# Fitting a minibinder to a bacterial mRNA interferase

A protein surface that mixes oily and charged side chains poses a chemical problem. Covering the oily groups is favorable, but pulling water away from the charged ones is costly unless they find new partners. The target here, a bacterial mRNA interferase, offers such a surface, and the binder is a helical protein of 64 residues.

Target sequence: MQKHSKSYPKRGEIFIADLDPGFGREMRKKRPILVISNNTLNKNSNTLIMVPFSSIVPEFMGPNIVDIENEGLDKRSAIIVDQIRSVDKGRLINKVGNLTSYKLFEVEDALKIVLGLESLV

Starting binder: MSLKEFAEKTEKELRKLAKEVLEAGGTKEEAYKKMRAKSAEAKTPEENIAFFFVKKQVLREVNQ

Folding the sequences together gives this model.
């Protein structure tokens, strides 16, 4: 049997992940997460960086929220980018989809704001 | 220019860019990318946040 497995979580993929246990105001439970780390890290590390989904979409959304709508369904969700977290790959249960490229761009823009990466003069 | 005036000007500009892409047969991804390139002109954190929300609003409204 060959030892090479090329399957690994990729940037933009959505997984169900077990986020328990957590502490304080950290998001917990089994929930969808978006993989946002680059694929070199995703392939070669035991961990990856992700942002979680919430089924609760607030009426007033700050720049830390990216709203997600399912096509043809009334169900809404949101990606909570300030809950960005490094997690062990062992927390991933199964892949459930991919985020569209434009929504991934929105997440990137939200992260730049939340993380203070916009240095403007 | 006030932040209100900035947001109004920005909405007009981004709407034009998005409509041009979509009317030419482009995708939502291409329209967002075009607007994103324009938003790099933000000069303050407040303008950057305004661009973020205006881009989302425009894409929602033109993508009927």
């Amino acid at each position: 049997m060959q030892k090479h497995s090329k399957s690994y979580p990729k940037r933009g993929e959505i997984f169900i992940a077990d986020l328990d246990p957590g502490f304080g105001r950290e998001m917990r439970k089994k929930r969808p997460i978006l993989v946002i780390s680059n694929n070199t890290l995703n392939k070669n590390s035991n961990t990856l960086i992700m942002v979680p989904f919430s089924s609760i979409v607030p009426e007033f959304m700050g720049p830390n929220i990216v709203d997600i709508e399912n096509e043809g369904l009334d169900k809404r969700s949101a990606i909570i980018v300030d809950q960005i977290r490094s997690v062990d790959k062992g927390r991933l249960i199964n892949k459930v989809g991919n985020l569209t490229s434009y929504k991934l761009f929105e997440v990137e823009d939200a992260l730049k704001i939340v993380l203070g990466l916009e240095s403007l003069v | 220019m006030s932040l209100k005036e900035f947001a109004e000007k920005t909405e007009k500009e981004l709407r034009k860019l998005a409509k041009e892409v979509l009317e030419a047969g482009g995708t939502k991804e291409e329209a967002y990318k075009k607007m994103r390139a324009k938003s790099a002109e933000a000069k303050t954190p407040e303008e950057n946040i305004a661009f973020f929300f205006v881009k989302k609003q425009v894409l929602r409204e033109v993508n009927q």

All structures and outcomes here are computed, and none has been checked by experiment. Each round makes one edit to the reference, meaning the best design so far. The starting design is the first reference, and it has no reliably predicted position on the target.

## Helices 2 and 3 of the binder

Round 1. F52→M replaces an aromatic ring in helix 3, with no contacts yet assignable, by a flexible chain. Keep or toss?

Result: Toss; predicted binding worsens. The variant also lacks a dependable placement, so contacts cannot explain the decline.

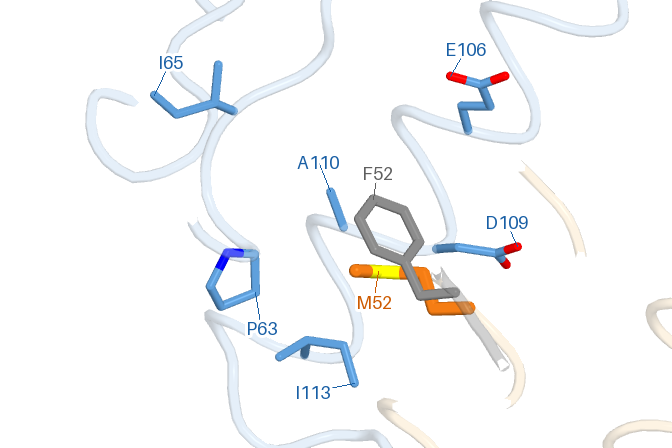
F52→M near target residues P63, A110 and I113, with the old side chain gray, the new one orange and the target's residues blue. Throughout, dashed lines are the polar contacts of just the one model drawn; only those that persist from model to model count as bonds in the text.

Round 2. R36→K changes one positive side chain for another in helix 2, where the arginine's partners are uncertain. Would dropping it mean missing a better binder?

Result: No; binding is predicted to decline. The placement stays uncertain, but charge alone seems not to make lysine an adequate substitute.

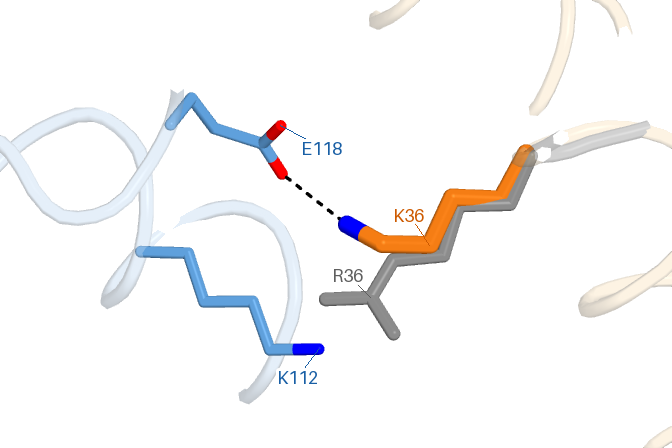
R36→K with target residues K112 and E118, the old binder laid onto the new pose.

Round 3. Y32→N puts a small amide in place of a helix 2 tyrosine, whose contacts are also unresolved. How does the variant compare in affinity?

Result: It is predicted to fall short of the reference. Asparagine offers less surface and suits helices poorly, though without a settled complex either explanation is a guess.

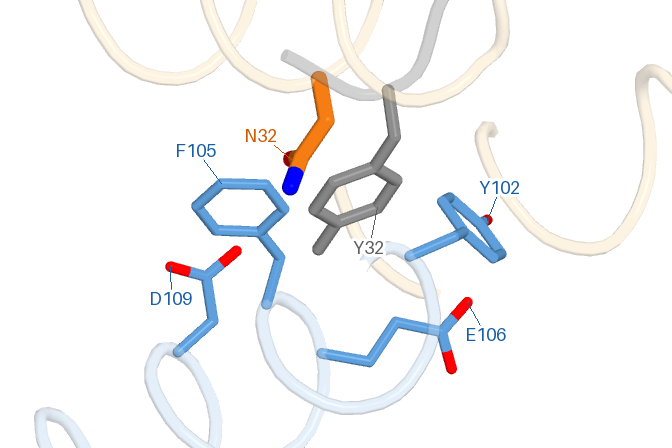
Y32→N with target residues Y102, F105, E106 and D109.

Round 4. K56→H swaps a helix 3 lysine, with no established partner, for a shorter and mostly neutral ring. Does binding go up, down or stay flat?

Result: Down, by prediction. The binder still finds no definite position, so lost reach or charge is only a possible cause.

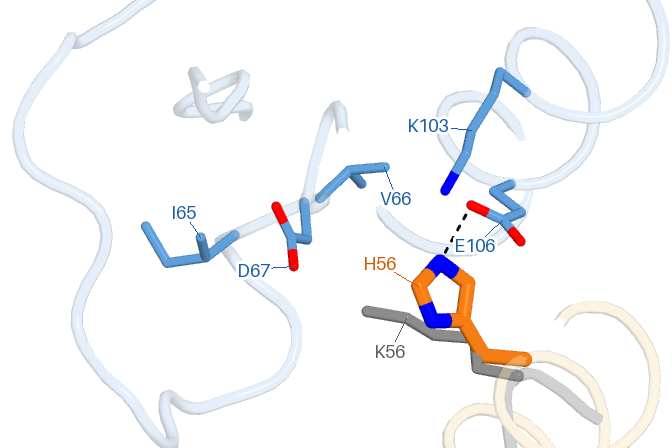
K56→H with target residues I65, D67 and E106.

Round 5. K56→R gives the same lysine's place to arginine, with its flat, positive guanidinium tip. Is that likely to strengthen binding?

Result: Yes, predicted binding improves, and the complex now has a confident arrangement. R56 lies against the target's M61, hydrogen-bonds to its I65 backbone and forms a salt bridge with its E106. Arginine's several hydrogen-bond donors probably let it serve a backbone and an acid together. K56→R is carried forward.

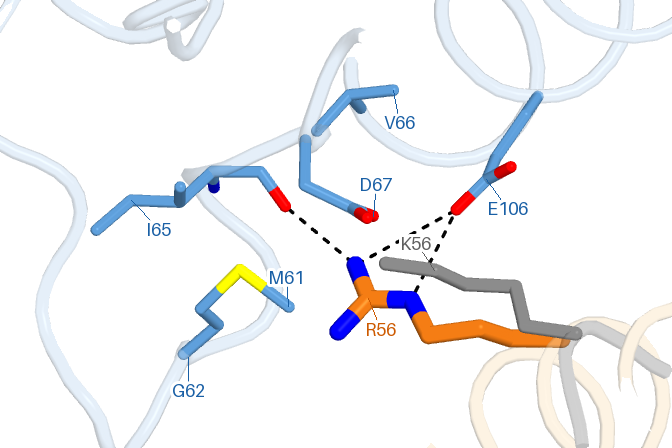
K56→R with target residues M61, I65 and E106.

## The acidic patch and the rim

Round 6. In the new reference, the binder's R36 rests on the target's F105 and D109 and forms salt bridges with its E108 and D109. R36→S puts a small hydroxyl there. Keep or toss?

Result: Toss; modelled binding worsens, and the placement becomes uncertain. Serine presumably has neither the length nor the charge to engage the two acids.

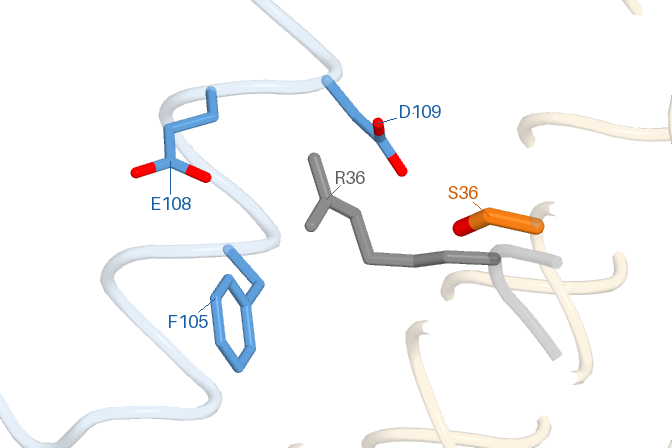
R36→S with target residues F105, E108 and D109.

Round 7. R36→Y sets an aromatic ring where arginine meets the target's F105, E108 and D109. Would passing it over mean missing a better binder?

Result: No; predicted binding drops sharply, and no reliable placement remains. A ring could in principle pack against phenylalanine, but it is stiff and cannot balance the acids' charge.

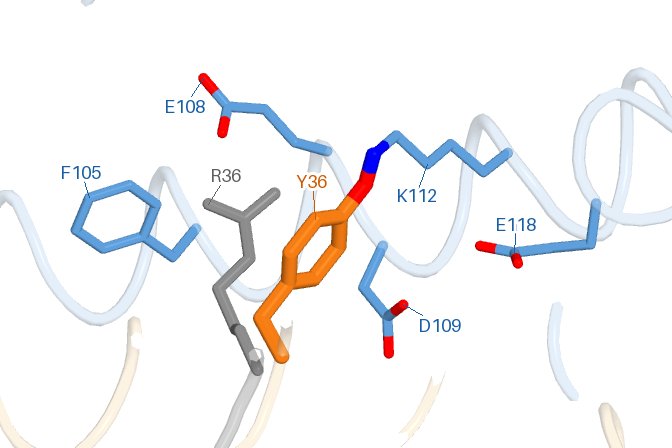
R36→Y with target residues F105, E108, D109, K112 and E118.

Round 8. T44→V removes the hydroxyl from a binder loop residue that only grazes the target's L120. How does its affinity compare?

Result: It closely matches the reference in the prediction. V44 makes no lasting contact, while the binder's N48 gains a hydrogen bond to the target's E118. This edge seems to contribute little, and T44 stays.

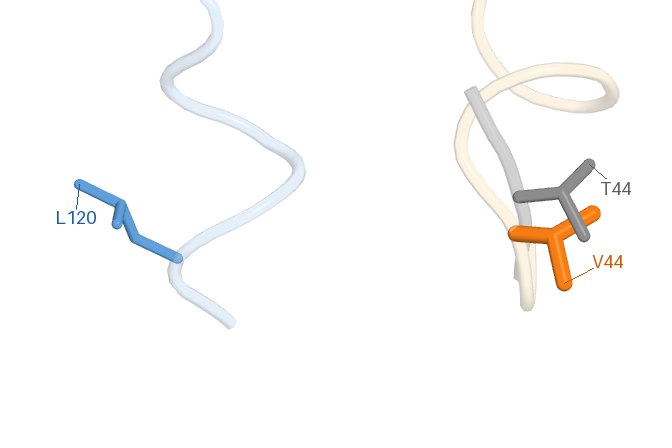
T44→V with target residue L120.

Round 9. R60→Q neutralizes a helix 3 arginine that forms a salt bridge with the target's D67. Up, down or flat?

Result: Flat, as computed. Q60 has no steady partner, so the bridge appears dispensable, perhaps because water serves these charges about as well. The reference is unchanged.

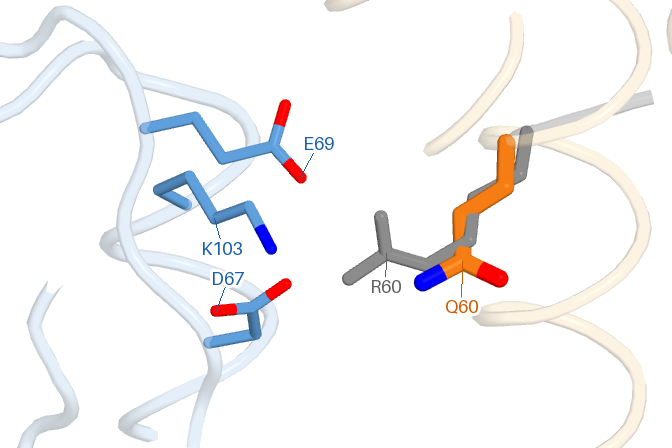
R60→Q with target residues D67, E69 and K103.

Round 10. R36→T brings a short, branched side chain to the position facing the target's F105, E108 and D109. Is it likely to strengthen binding?

Result: No, it is predicted to weaken it, and the complex loses its defined arrangement. With lysine, serine and tyrosine also faring worse, the likely requirement is arginine's combination of reach, charge and a broad tip.

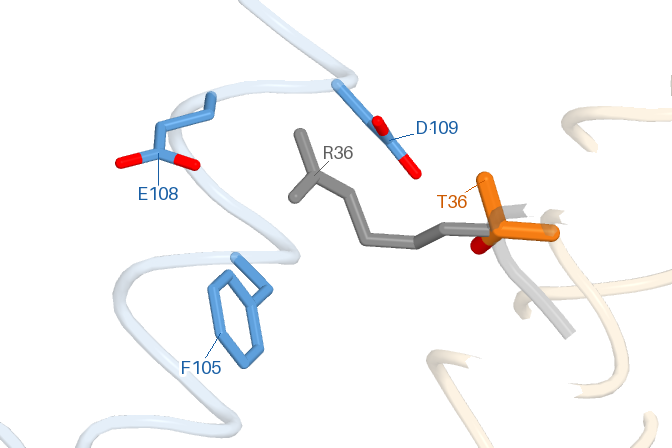
R36→T with target residues F105, E108 and D109.

Round 11. P45→F replaces the proline that opens helix 3 and leans on the target's E118. Keep or toss?

Result: Either; predicted binding is about the same. F45 packs against the target's I113 instead, apparently trading one contact for another of similar worth. P45 stays.

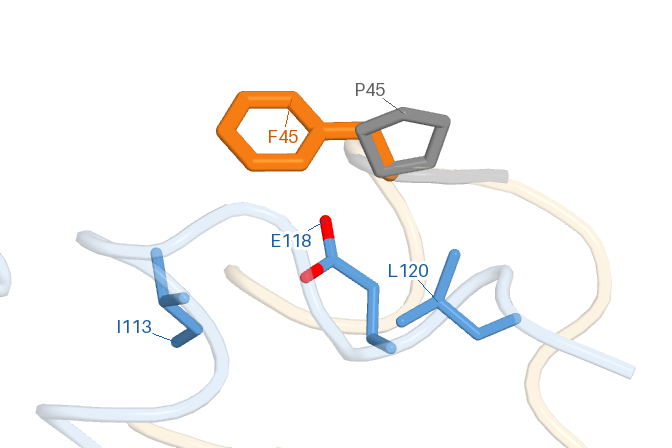
P45→F with target residues I113, E118 and L120.

## The middle of the site

Round 12. The binder's F52 nestles among the target's P63, E106, D109, A110 and I113. F52→Y adds a hydroxyl to its ring. Would dropping this edit mean missing a better binder?

Result: No; binding is expected to decline, and the placement turns unreliable. The hydroxyl may be crowded or lack a partner. Since methionine also lost ground earlier, the pocket seems to prefer a plain aromatic ring.

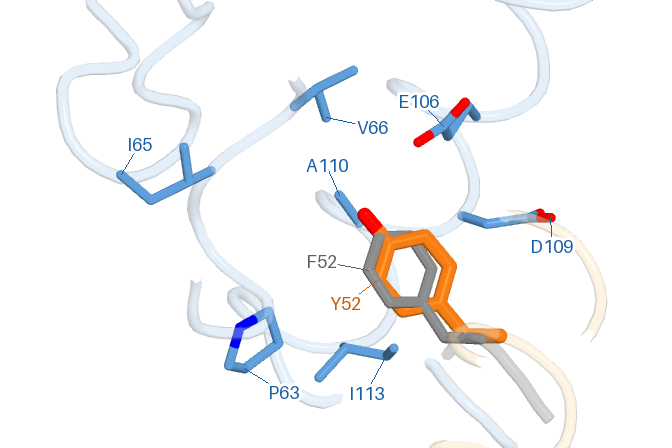
F52→Y with target residues P63, E106, D109, A110 and I113.

Round 13. K55→Y replaces a helix 3 lysine that forms a salt bridge with the target's D109. How does the variant compare in affinity?

Result: It falls far short of the reference in the prediction, with no dependable placement. D109 is flanked by the binder's R36 and F52, so it may be partly shielded from water and need its charged partners more than D67 does. The ring's bulk could also interfere.

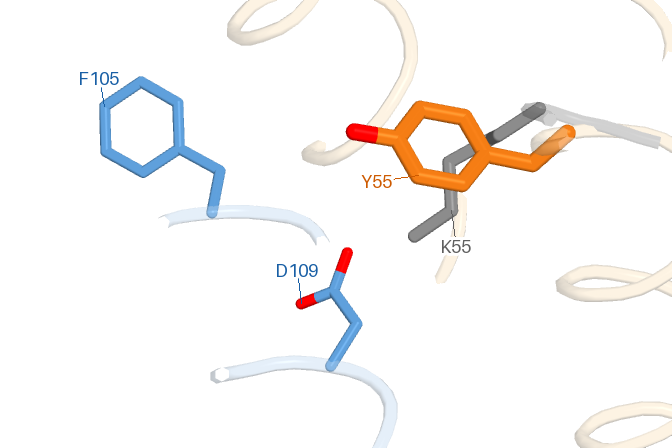
K55→Y with target residues F105 and D109, the variant laid onto the earlier design's pose.

## Around the target's Y102 and I113

Round 14. The binder's L59, in helix 3, packs against the target's Y102. L59→M makes that side chain longer and unbranched. Up, down or flat?

Result: Up, by a large predicted margin. M59 still packs on Y102, which now also hydrogen-bonds to the binder's N63, while the bridge from the binder's R60 to the target's D67 disappears. Flexible methionine may fit the ring more closely, though the contacts do not fully explain so large a gain. L59→M joins the reference.

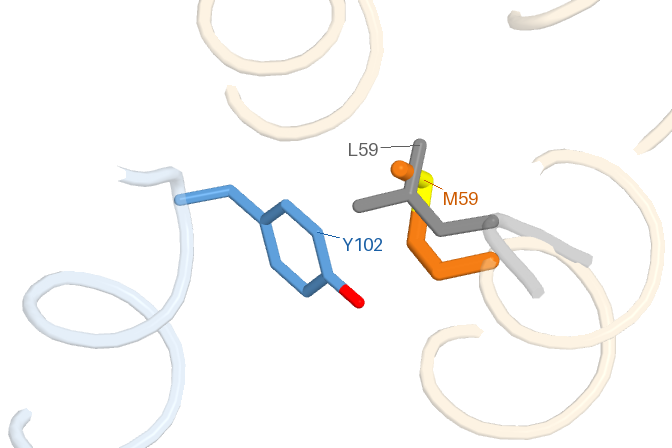
L59→M with target residue Y102.

Round 15. N48→K lengthens and charges a helix 3 residue that just brushes the target's I113. Is it likely to strengthen binding?

Result: No, modelled binding weakens. K48 packs on the target's L120 and the binder's R60 regains its bridge to the target's D67, but the binder's R56 loses its packing on the target's M61. The lysine may shift the helix, gaining at the rim at the expense of a more useful contact.

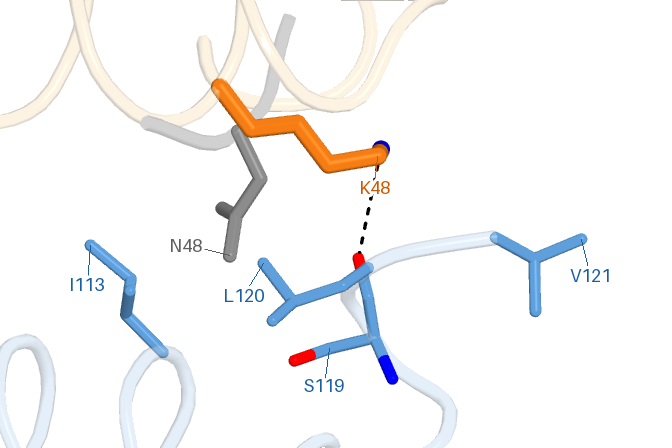
N48→K with target residues I113, S119, L120 and V121.

Round 16. M59→R puts a positive charge where methionine lies against the target's Y102. Keep or toss?

Result: Toss; predicted binding is far worse, and the binder's position is no longer clear. Leucine and methionine both support a defined complex, so this spot probably needs a nonpolar side chain. The target's nearby K103 might also repel arginine.

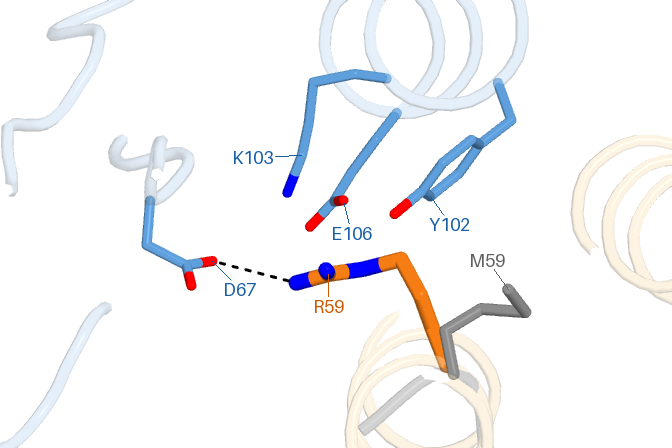
M59→R with target residues D67, Y102, K103 and E106.

Round 17. E29→K reverses the charge of a helix 2 residue that touches the target's S101, Y102 and F105. Would leaving it out mean missing a better binder?

Result: Yes; it is predicted to bind better. K29 keeps those contacts, adds packing on the target's T100 and hydrogen-bonds to that residue's backbone. The binder's R36 also gains a hydrogen bond to the target's F105 backbone and no longer sits close to the target's like-charged K112. Lysine can donate to a backbone carbonyl as glutamate cannot, which plausibly helps seat helix 2. E29→K is carried forward.

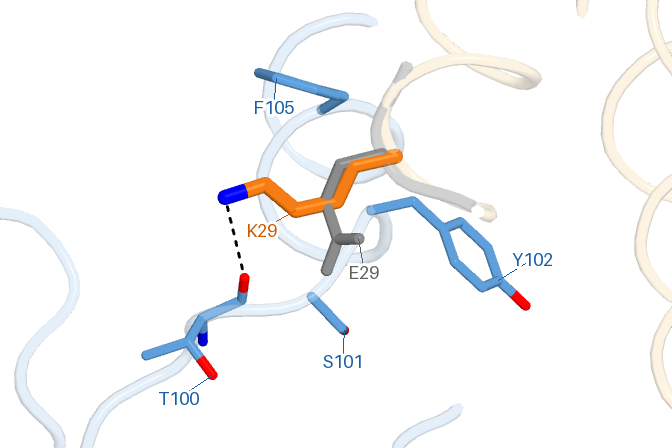
E29→K with target residues T100, S101, Y102 and F105.

## Between the target's M61 and E106

Round 18. The binder's R56 now hydrogen-bonds to the target's M61 and I65 backbones, packs on M61 and forms a salt bridge with E106. R56→K restores the starting lysine. How does its affinity compare?

Result: It is predicted to fall short of the reference. K56 keeps the I65 bond and the E106 bridge, packs on E106 and adds a bridge to the target's D67, but loses both contacts with M61. Holding that loop appears to be worth more than a second salt bridge.

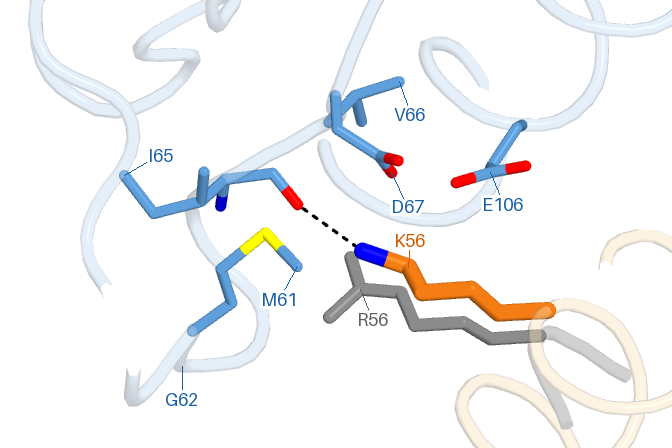
R56→K with target residues M61, I65, D67 and E106.

Round 19. R56→Q places a neutral amide where arginine links the target's M61, I65 and E106. Up, down or flat?

Result: Down, and steeply so in the prediction. Q56 merely packs on E106, without the salt bridge or backbone bonds. The binder's K29 also lets go of the target's T100 and Y102, its K28 meets Y102 instead, and its R36 again sits near the target's K112. Losing this anchor seems to disturb helix 2 as well.

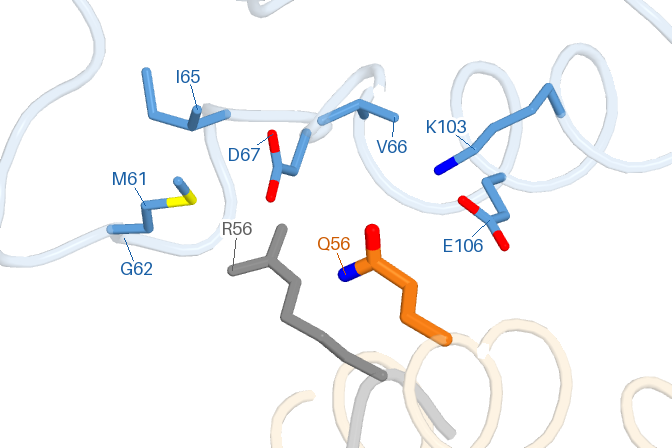
R56→Q with target residues M61, I65, D67 and E106.

## The whole interface

The best design comes from round 17 and carries E29→K/K56→R/L59→M. It is predicted to bind far better than the start, with a confidently modelled interface.

Final binder: MSLKEFAEKTEKELRKLAKEVLEAGGTKKEAYKKMRAKSAEAKTPEENIAFFFVKRQVMREVNQ

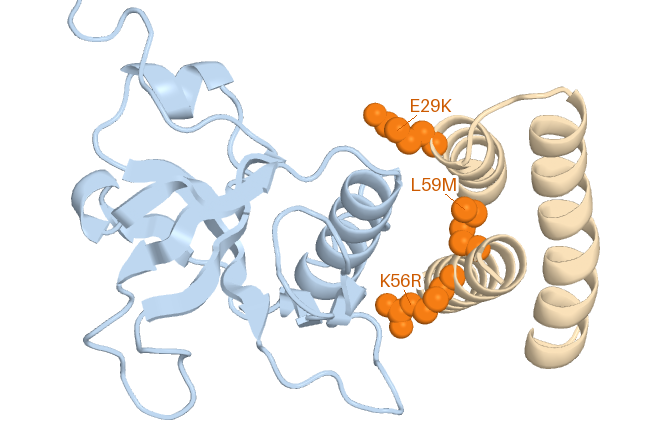
The final complex, with the target pale blue, the binder pale orange and the side chains that differ from the start shown as orange spheres.

## What this target wants

The predictions favor nonpolar packing bordered by long, positive side chains. For packing, they prefer phenylalanine at binder position 52, among the target's P63, A110 and I113, and methionine at 59, against its Y102. The binder's Y32 lies along the target's Y102, F105 and E106 and hydrogen-bonds to its D109. Binder residues K33, I49, F53 and N63 add contacts, but no round tests them.

Among the charges, the predictions favor arginine at binder position 56, joining the target's E106 to its M61 and I65 backbones, and arginine at 36, facing its E108 and D109. Lysine suits position 55, beside the target's D109, and position 29, at its T100 backbone.

They argue against replacing either arginine, even with lysine, and against tyrosine at 55, methionine or tyrosine at 52, asparagine at 32, arginine at 59 and lysine at 48. The edits tried at binder positions 44, 45 and 60 make little predicted difference. Positive charge appears to pay where it reaches a well-placed acid or backbone carbonyl next to the packed center.